How does a protein grip a surface where oily rings lie among amides and charges of both signs? That is the problem posed by this site on a PPC domain-containing protein from Clostridium perfringens. Its strands and loops mix tyrosines and a phenylalanine with asparagines, acids and a lysine, so a binder must cover the nonpolar patches without stranding the polar groups. The binder here is an antibody Fv. Every structure and binding outcome below is a computed prediction, and none comes from an assay.

The target sequence is: MEIIECLYSIDIQNPSDLNIVVENLDNIKMNWLLYSADDLSNYVDYANVGGNKLSNTCKLNPGKYYLCVYQFENSGTGNYTVNLQNK

The starting antibody is: VH: EVQLVQSGAEVKKPGDSLKISCKGSGYTFTDYWIGWVRQKPGKGLEWMGIISPYDSDTRYSPSSLGQVSISVDKSISTAYLQWSSLKASDTAMYYCARAREETESTKINGILAYWGQGTLVTVSS VL: QSVLTQPPSVSAAPGQKVTISCSGSNSIVGQLRASWYQQLPETAPKLLIYENDKRASGIPDRFSGSKSGTSATLGITGLQTGDEADYYCGTWEVRRDYGVFGTGTKVTVL

This is the structural model for those sequences.
């Protein structure tokens, strides 16, 4: 089982309910984890259930966050989209 | 009362097939993931896999992937663990357990809140 | 497969406190959200603690949990002979999408 990591930086200016959707276009098993830059020893939230559409609404204080998308079960990366929307 | 009742003990030979069962009651069976845990004689707990009875979404440990099959029959509220060809090293106690997380959640975290009584499987020549 | 390491055994007299550590490998650094299970002799495991420090229903407050980074700790105060059991930590390896148990700790009441 091989994991491919991708890191995205997200800046939050005001307290937000951020909906994060990662959509798998190539049917490759994946998940995502969200870390706060203030506490990289622990994740803030994640999604690992939903088939090809991994969605979660995260309640976030202002600050910087890192979104990590992990892909399984191949030697390369598959295509996916990331959508971020304030709720 | 949440209950998980497992099928009885099995004595088998190497090469035999086997399917053991875990019947859930006292809750809506399709609302919660069911996990399987192995404990070899005198050893610790070993996580094997977890399944959503809602849609059969299944996750296996690396050591279980390709070695066993986890399935459900939601019409009778029952989860299964199945081998096509048993080995002597499969001798163990097998527990099913209901996860704390609901199947409609976007997250599973493997917390096992309710446990069956176990099924002892003995494989010897 | 990832490993959660626990001491093989701990012991103390009745009424005393024991602590059990659970530490992860590099592959689960920053992801440890521990659960703790008690397995009394010849019985199925029972959930004690989840999400590092939350007690399961019906678990007395002499069982407590905490974590620091990639390490988690189970504390048992007011040790009783009925606490003599094997204890396992567990976690979900979110990055790799499977569950892991610790190596187990036998608690002996002297």
């Amino acid at each position: 089982m091989e994991i491919i990591e991708c890191l995205y930086s997200i800046d939050i200016q005001n307290p937000s309910d951020l909906n994060i959707v990662v959509e798998n276009l190539d049917n490759i098993k994946m998940n995502w984890l969200l870390y706060s830059a203030d506490d990289l020893s622990n994740y803030v939230d994640y999604a690992n259930v939903g088939g090809n559409k991994l969605s979660n609404t995260c309640k976030l204080n202002p600050g910087k966050y890192y979104l990590c998308v992990y892909q399984f079960e191949n030697s390369g990366t598959g295509n996916y989209t990331v959508n971020l929307q304030n709720k | 009362e949440v209950q998980l009742v497992q099928s009885g003990a099995e004595v088998k030979k190497p090469g035999d097939s086997l399917k053991i069962s875990c019947k859930g009651s006292g809750y809506t069976f399709t609302d919660y993931w069911i996990g399987w845990v192995r404990q070899k004689p005198g050893k610790g707990l070993e996580w094997m896999g977890i399944i959503s009875p809602y849609d059969s979404d299944t996750r296996y440990s690396p050591s279980s992937l390709g070695q066993v099959s986890i399935s459900v029959d939601k019409s009778i509220s029952t989860a299964y663990l199945q081998w096509s060809s048993l080995k002597a090293s499969d001798t163990a106690m097998y527990y099913c357990a209901r996860a704390r997380e609901e199947t409609e959640s976007t997250k599973i975290n493997g917390i096992l809140a309710y446990w069956g009584q176990g099924t002892l499987v003995t494989v010897s020549s | 497969q990832s490993v959660l390491t626990q001491p093989p055994s701990v012991s103390a007299a009745p009424g005393q406190k024991v602590t059990i550590s659970c530490s992860g490998s590099n592959s689960i650094v920053g992801q440890l959200r521990a659960s703790w299970y008690q397995q009394l002799p010849e019985t199925a495991p029972k959930l004690l603690i989840y999400e590092n420090d939350k007690r399961a229903s019906g678990i007395p407050d002499r069982f407590s949990g905490s974590k620091s980074g990639t390490s988690a700790t189970l504390g048992i105060t007011g040790l009783q002979t009925g606490d003599e059991a094997d204890y396992y930590c567990g976690t979900w390896e979110v990055r790799r999408d499977y569950g892991v148990f610790g190596t187990g700790t036998k608690v002996t009441v002297l």

Numbering runs sequentially along each chain, without an antibody scheme. Antibody residues are marked heavy or light, and unmarked residues belong to the target. Each step is compared with the working design, the best so far.

What verdict would you give heavy K107N with light G30M, D53S and R96K? Heavy K107, in CDR-H3, forms a salt bridge with D45 and rests against Y46. Light G30 grazes S41 and N42, light R96 lies against I3, and light D53 has no lasting contact.

Unfavourable; predicted binding goes down. Heavy N107 hydrogen-bonds to D45 and the Y46 backbone, light K96 shifts to E2, and the other replacements add nothing. Giving up a charge pair is a plausible cost, though the changes cannot be separated.

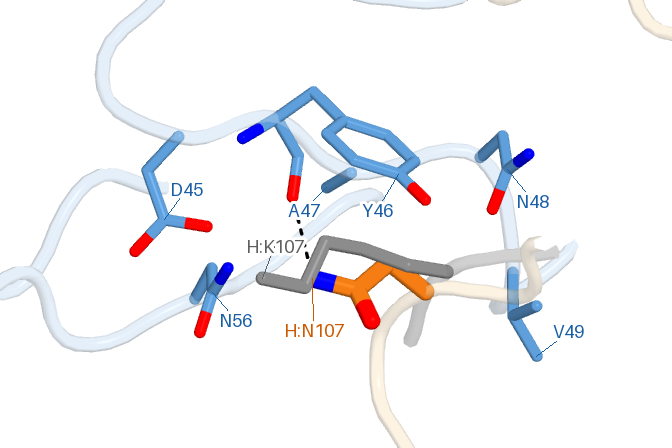
Heavy K107N near D45, Y46 and N56, with the old side chain gray, the new one orange and target residues blue. These views use one predicted model apiece and draw its polar contacts as dashes; only those that persist from model to model count as bonds in the text.

Say heavy D57S and T106L go in with light G30D and R33K. Gain, loss, or no real change? Heavy T106 pairs backbone to backbone with N48 and V49 and touches S55. Light R33, in CDR-L1, lies against Y43 and hydrogen-bonds to its backbone and to N42. Heavy D57 and light G30 make only glancing contact.

A large predicted loss. Heavy L106 reaches N56 but drops the N48 bond, while light K33 keeps only its packing on Y43. Either loss could matter; lysine lacks arginine's broad array of hydrogen-bond donors.

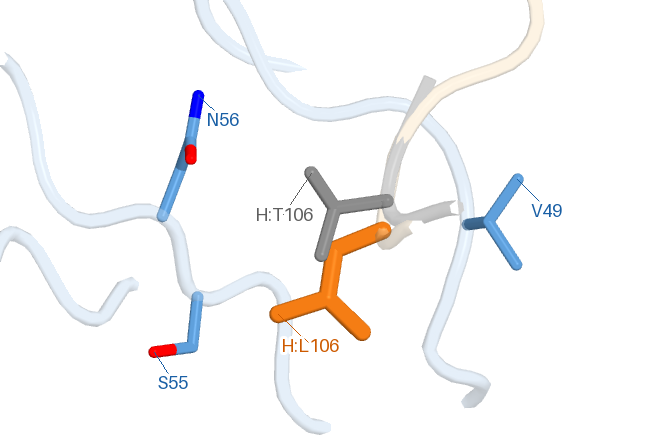
Heavy T106L beside V49, S55 and N56.

How would you sum up heavy N109P with light G30T, V94I and R95E? In CDR-L3, light V94 nestles among L33, Y43 and Y46, its backbone bonded to N31. Light R95 pairs with E5, contacts L33 and hydrogen-bonds to Y70. Heavy N109 skims Y46, and light G30 skims S41 and N42.

Decline, predicted to be steep. No reliable bound arrangement emerges, so the new contacts are unknown. An acid facing E5 may be repelled, and proline may distort CDR-H3.

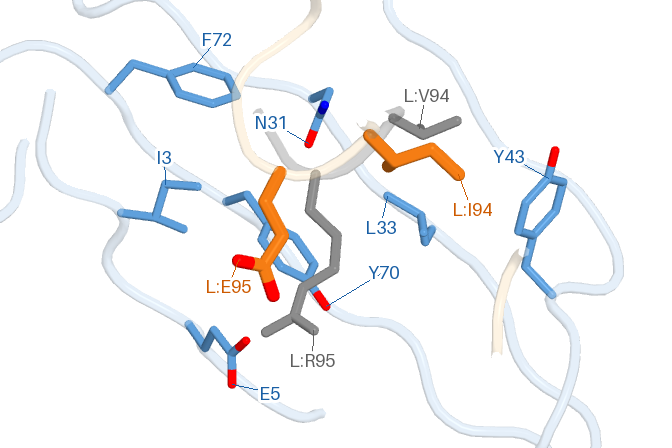
Light R95E and V94I laid onto the earlier design's pose, near E5, L33, Y43 and Y70.

What is your verdict on heavy T106P alone? The threonine touches S55 while its backbone pairs with N48 and V49.

Favourable; predicted binding goes up, and this becomes the working design. Proline preserves the pairing with both residues and settles against N56. A nonpolar side chain may suit this spot provided that pairing survives, and the ring may also steady the loop.

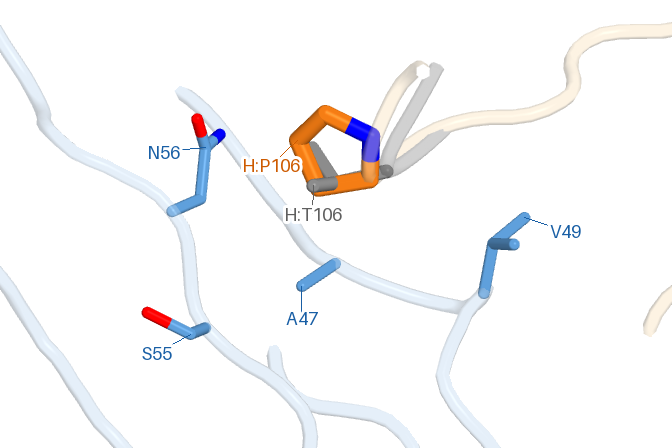
Heavy T106P beside V49, S55 and N56.

Suppose light V29I, G30P, R33K and R96L arrive together. Which way does binding move? Light R33 holds N42 and Y43. The others barely reach the target: light V29 near L40 and S41, light G30 near S41 and N42, and light R96 near M1 and F72.

Sharply down, in the prediction. Light I29 gains packing on Y35, but light K33 loses the N42 bond and light D97 slips off F72. Lysine at light 33 again accompanies a large drop, which casts suspicion on it without isolating it.

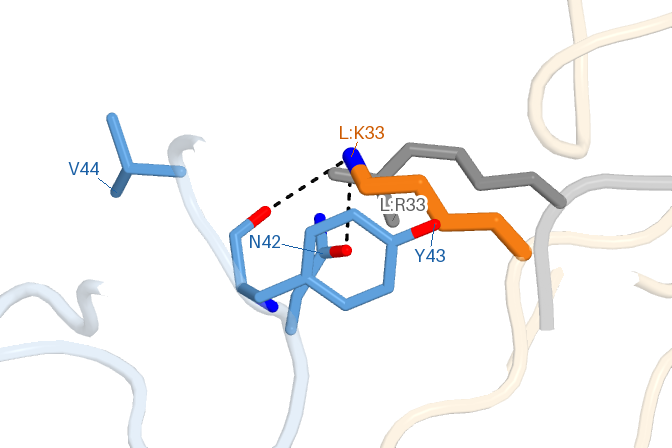
Light R33K beside N42, Y43 and V44.

What follows from heavy D57T and I108E with light Q31K and R33H? Heavy I108 covers V49, its backbone bonded to Y46 and N48, and heavy D57 brushes V49. Light Q31 bonds to Y35 and leans on Y43, while light R33 grips N42 and Y43.

Decline, and a large one by prediction. The complex cannot be placed with confidence. A charge against nonpolar V49 could be costly, as could histidine's shorter reach toward N42.

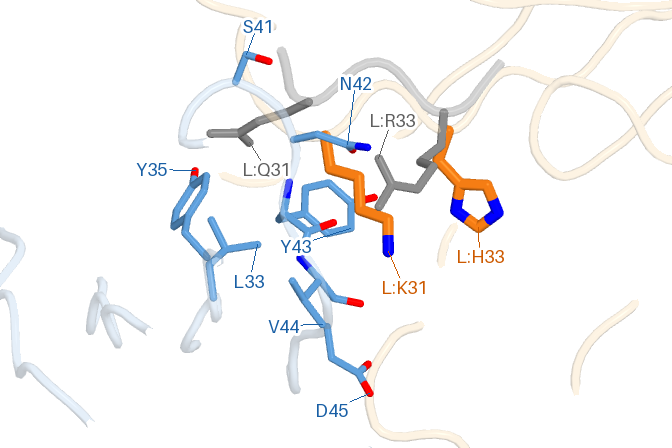
Light Q31K and R33H laid onto the earlier design's pose, near Y35, N42 and Y43.

How would you judge heavy P106T with K107R? The proline holds the backbone pairing and touches N56; the lysine engages D45 and Y46.

Unfavourable; predicted binding falls. Yet the pairing, salt bridge and Y46 packing all persist, and both new residues hydrogen-bond to N56. The contacts do not explain the drop. Undoing the helpful proline may account for it, so arginine itself is not shown to be harmful.

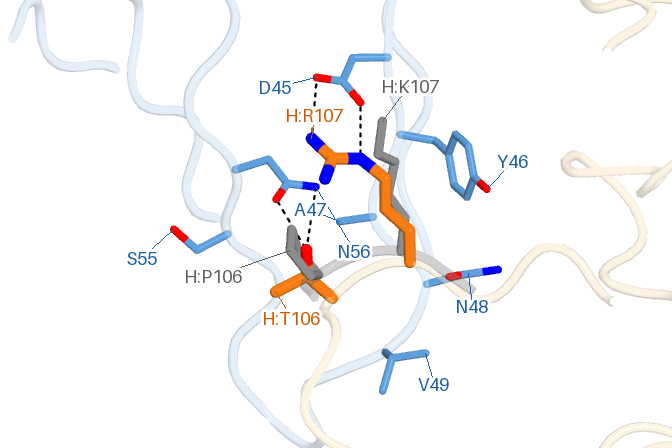
Heavy P106T and K107R near D45, Y46 and N56.

Say heavy S105T replaces a CDR-H3 serine that only grazes V49. Gain, loss, or no real change?

No real change is predicted, and the serine stays. Threonine grazes V49 in the same way, its extra methyl apparently finding nothing to cover.

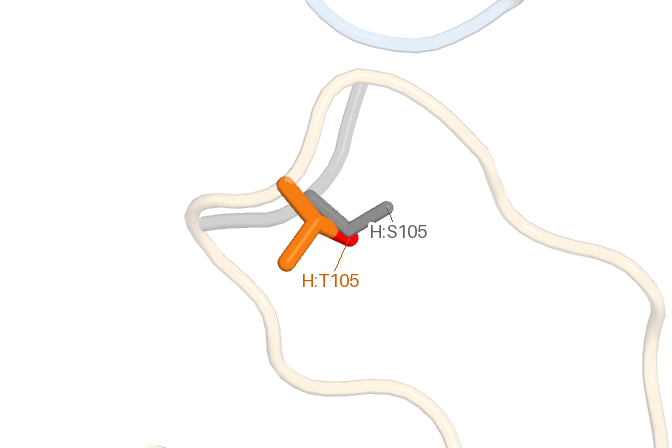
Heavy S105T, with no target residue close enough to draw.

What verdict fits heavy P106T with K107N? Again the proline sits at N48, V49 and N56, and the lysine at D45 and Y46.

Decline, predicted to be large. Heavy T106 keeps the pairing and contacts S55 and N56, while heavy N107 hydrogen-bonds to D45 and the Y46 backbone. This variant differs from the threonine and arginine pair only at heavy 107, and it falls further. Neutral hydrogen bonds seem a poor substitute for a long, positive side chain opposite D45.

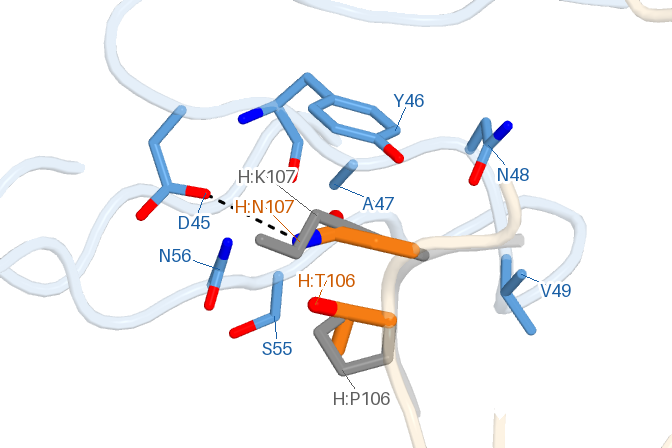
Heavy P106T and K107N near D45, Y46, S55 and N56.

What verdict do light V94M and D97S earn? The valine contacts L33, Y43 and Y46. The aspartate forms a salt bridge with K29, bonds to N48 and touches F72.

Favourable; predicted binding rises, and both replacements join the working design. Light M94 lies against Y43 and Y46, and light S97 keeps only F72. Meanwhile the backbones of heavy T58 and Y60 bond to K29 and E73, and heavy R59 packs against F72, no longer close to the like charge of K29. This wider heavy-chain contact may outweigh the lost salt bridge, though neither replacement can take sole credit.

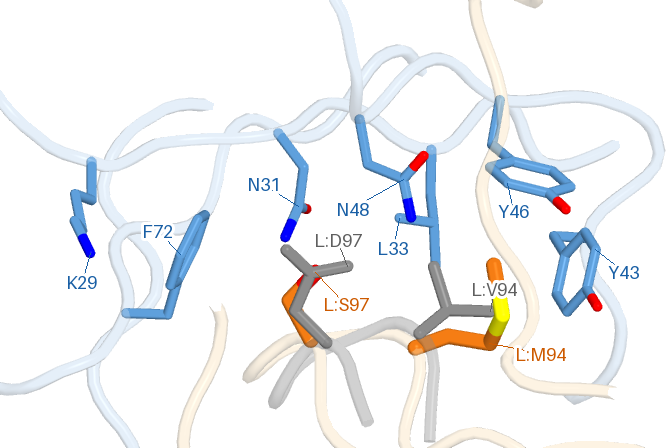
Light V94M and D97S near K29, Y43, Y46 and F72.

Suppose heavy I108M is made, where isoleucine covers V49 and bonds through its backbone to N48. Does binding gain or lose?

Neither, by prediction, so isoleucine remains. Methionine keeps the backbone bond but leaves V49. Elsewhere light M94 gains a backbone bond to N31 and light R96 pairs with E2, perhaps offsetting the lost packing.

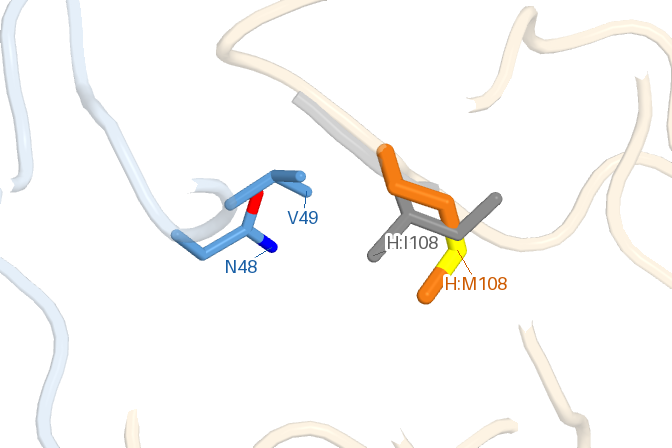
Heavy I108M beside N48 and V49.

How would you describe the effect of heavy T58E with light R95S? The threonine, in CDR-H2, bonds through its backbone to K29. The arginine does likewise to N31 and rests on Y70.

A predicted decline. Light S95 keeps both contacts, but heavy E58 hardly meets K29, despite their opposite charges. Heavy Y60 and L65 let go of E73, and light R96 loses its bond to the Q71 backbone. That edge of the interface seems to loosen, through either replacement or both.

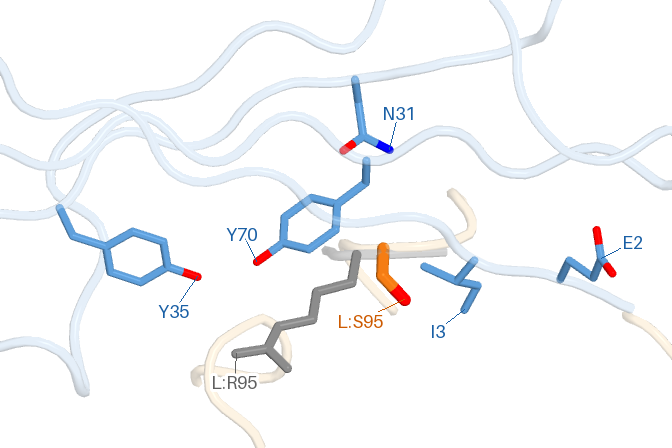
Light R95S near N31, Y35 and Y70.

Where does your verdict fall on heavy S105K, at the serine that skims V49?

Neutral; predicted binding is flat, and the working design stands. Lysine makes the same faint contact. With threonine also neutral, this side chain probably faces solvent.

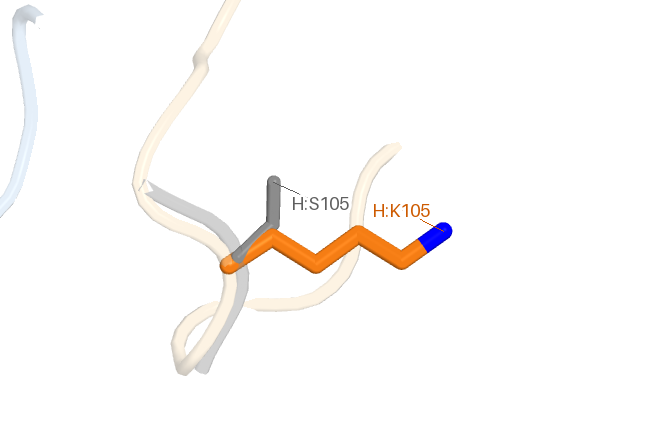
Heavy S105K, with no target residue near enough to show.

Say light Q31L replaces the glutamine that now touches N42 and pairs backbones with S41. Gain, loss, or no real change?

No real change is expected, and glutamine is kept. Leucine retains the N42 contact without the S41 bond, suggesting that neither this bond nor the amide contributes much.

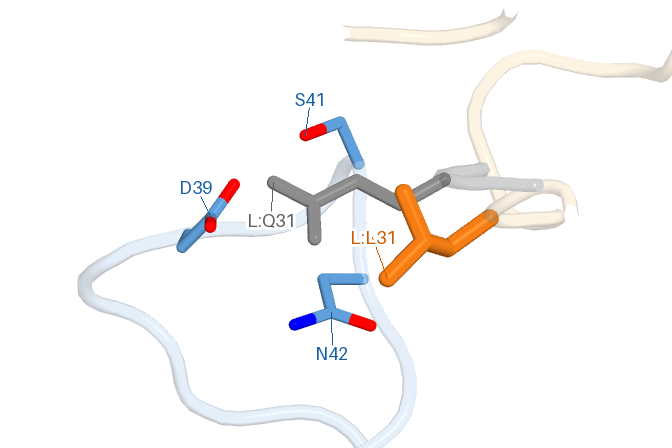
Light Q31L beside D39, S41 and N42.

Which word suits heavy R100E, E102G and P106I with light G30D? Heavy R100 and E102, in CDR-H3, have no persistent target contact. Heavy P106 pairs backbones with N48 and V49, and light G30 with S41.

Improvement, as predicted binding goes, and all these replacements are carried forward. Heavy I106 keeps the pairing and packs against N56. Light D30 hydrogen-bonds to Y35 and lies against Y35 and Y43. Light R95 also bonds to Y35, although light R33 releases N42. Fuller engagement of Y35 may help, but light G30D also appeared in a much poorer variant, so context matters. Heavy E100 and G102 remain out of contact, and any effect of theirs is presumably indirect.

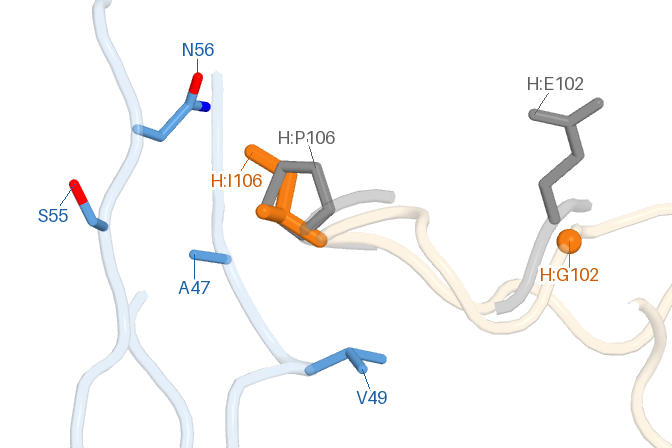
Heavy P106I and E102G, with A47, V49, S55 and N56 drawn.

What verdict would you give heavy K107I with light M94V? The lysine pairs with D45 and lies along Y46; the methionine rests against Y43 and Y46.

Unfavourable; predicted binding drops steeply, and no dependable complex is found. Valine at light 94 allowed a defined complex in earlier designs, so the likelier cause is isoleucine, which offers D45 neither a charge nor a side-chain hydrogen bond.

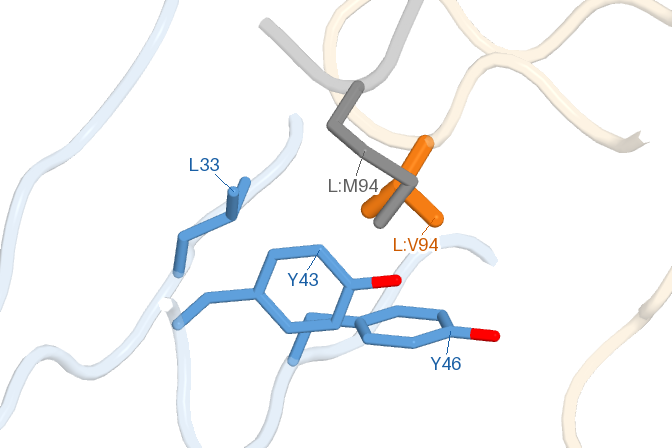
Light M94V beside L33, Y43 and Y46.

The best design overall therefore carries heavy R100E, E102G and T106I and light G30D, V94M and D97S. Its interface is modelled with confidence, and it is predicted to bind far better than the starting antibody.

Its sequence is: VH: EVQLVQSGAEVKKPGDSLKISCKGSGYTFTDYWIGWVRQKPGKGLEWMGIISPYDSDTRYSPSSLGQVSISVDKSISTAYLQWSSLKASDTAMYYCARAEEGTESIKINGILAYWGQGTLVTVSS VL: QSVLTQPPSVSAAPGQKVTISCSGSNSIVDQLRASWYQQLPETAPKLLIYENDKRASGIPDRFSGSKSGTSATLGITGLQTGDEADYYCGTWEMRRSYGVFGTGTKVTVL

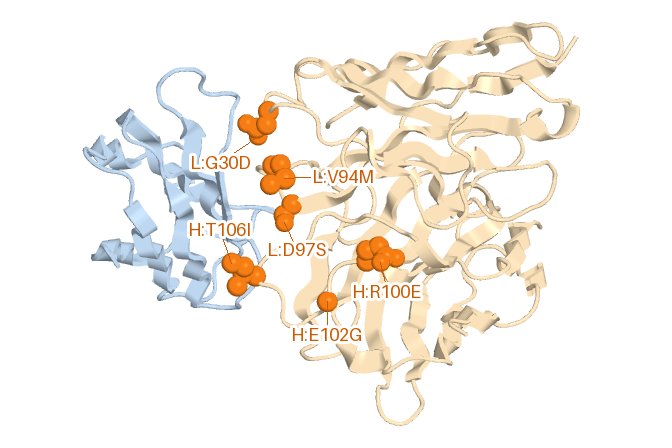
The whole final complex, with the target pale blue, the binder pale orange and side chains that differ from the start as orange spheres.

What, then, does this target want? The predictions favour a CDR-H3 running along the strand and loop from D45 to V49. Heavy 106 does best with proline or isoleucine and intact backbone pairing to N48 and V49. Heavy 107 wants a long, positive side chain for D45 and Y46, heavy 108 accepts isoleucine or methionine, and heavy 105 is permissive.

On the light chain they favour arginine at 33 against Y43, methionine at 94 against Y43 and Y46 together with serine at 97, and aspartate at 30 with arginine at 95 around Y35. Heavy T58, R59, Y60 and L65 extend the grip to K29, F72 and E73.

The predictions argue against removing the charge at heavy 107. Less certainly, since these changes came in groups, they argue against replacing light R33 or putting acids at heavy 58, heavy 108 or light 95. Extra hydrogen bonds alone do not ensure better predicted binding.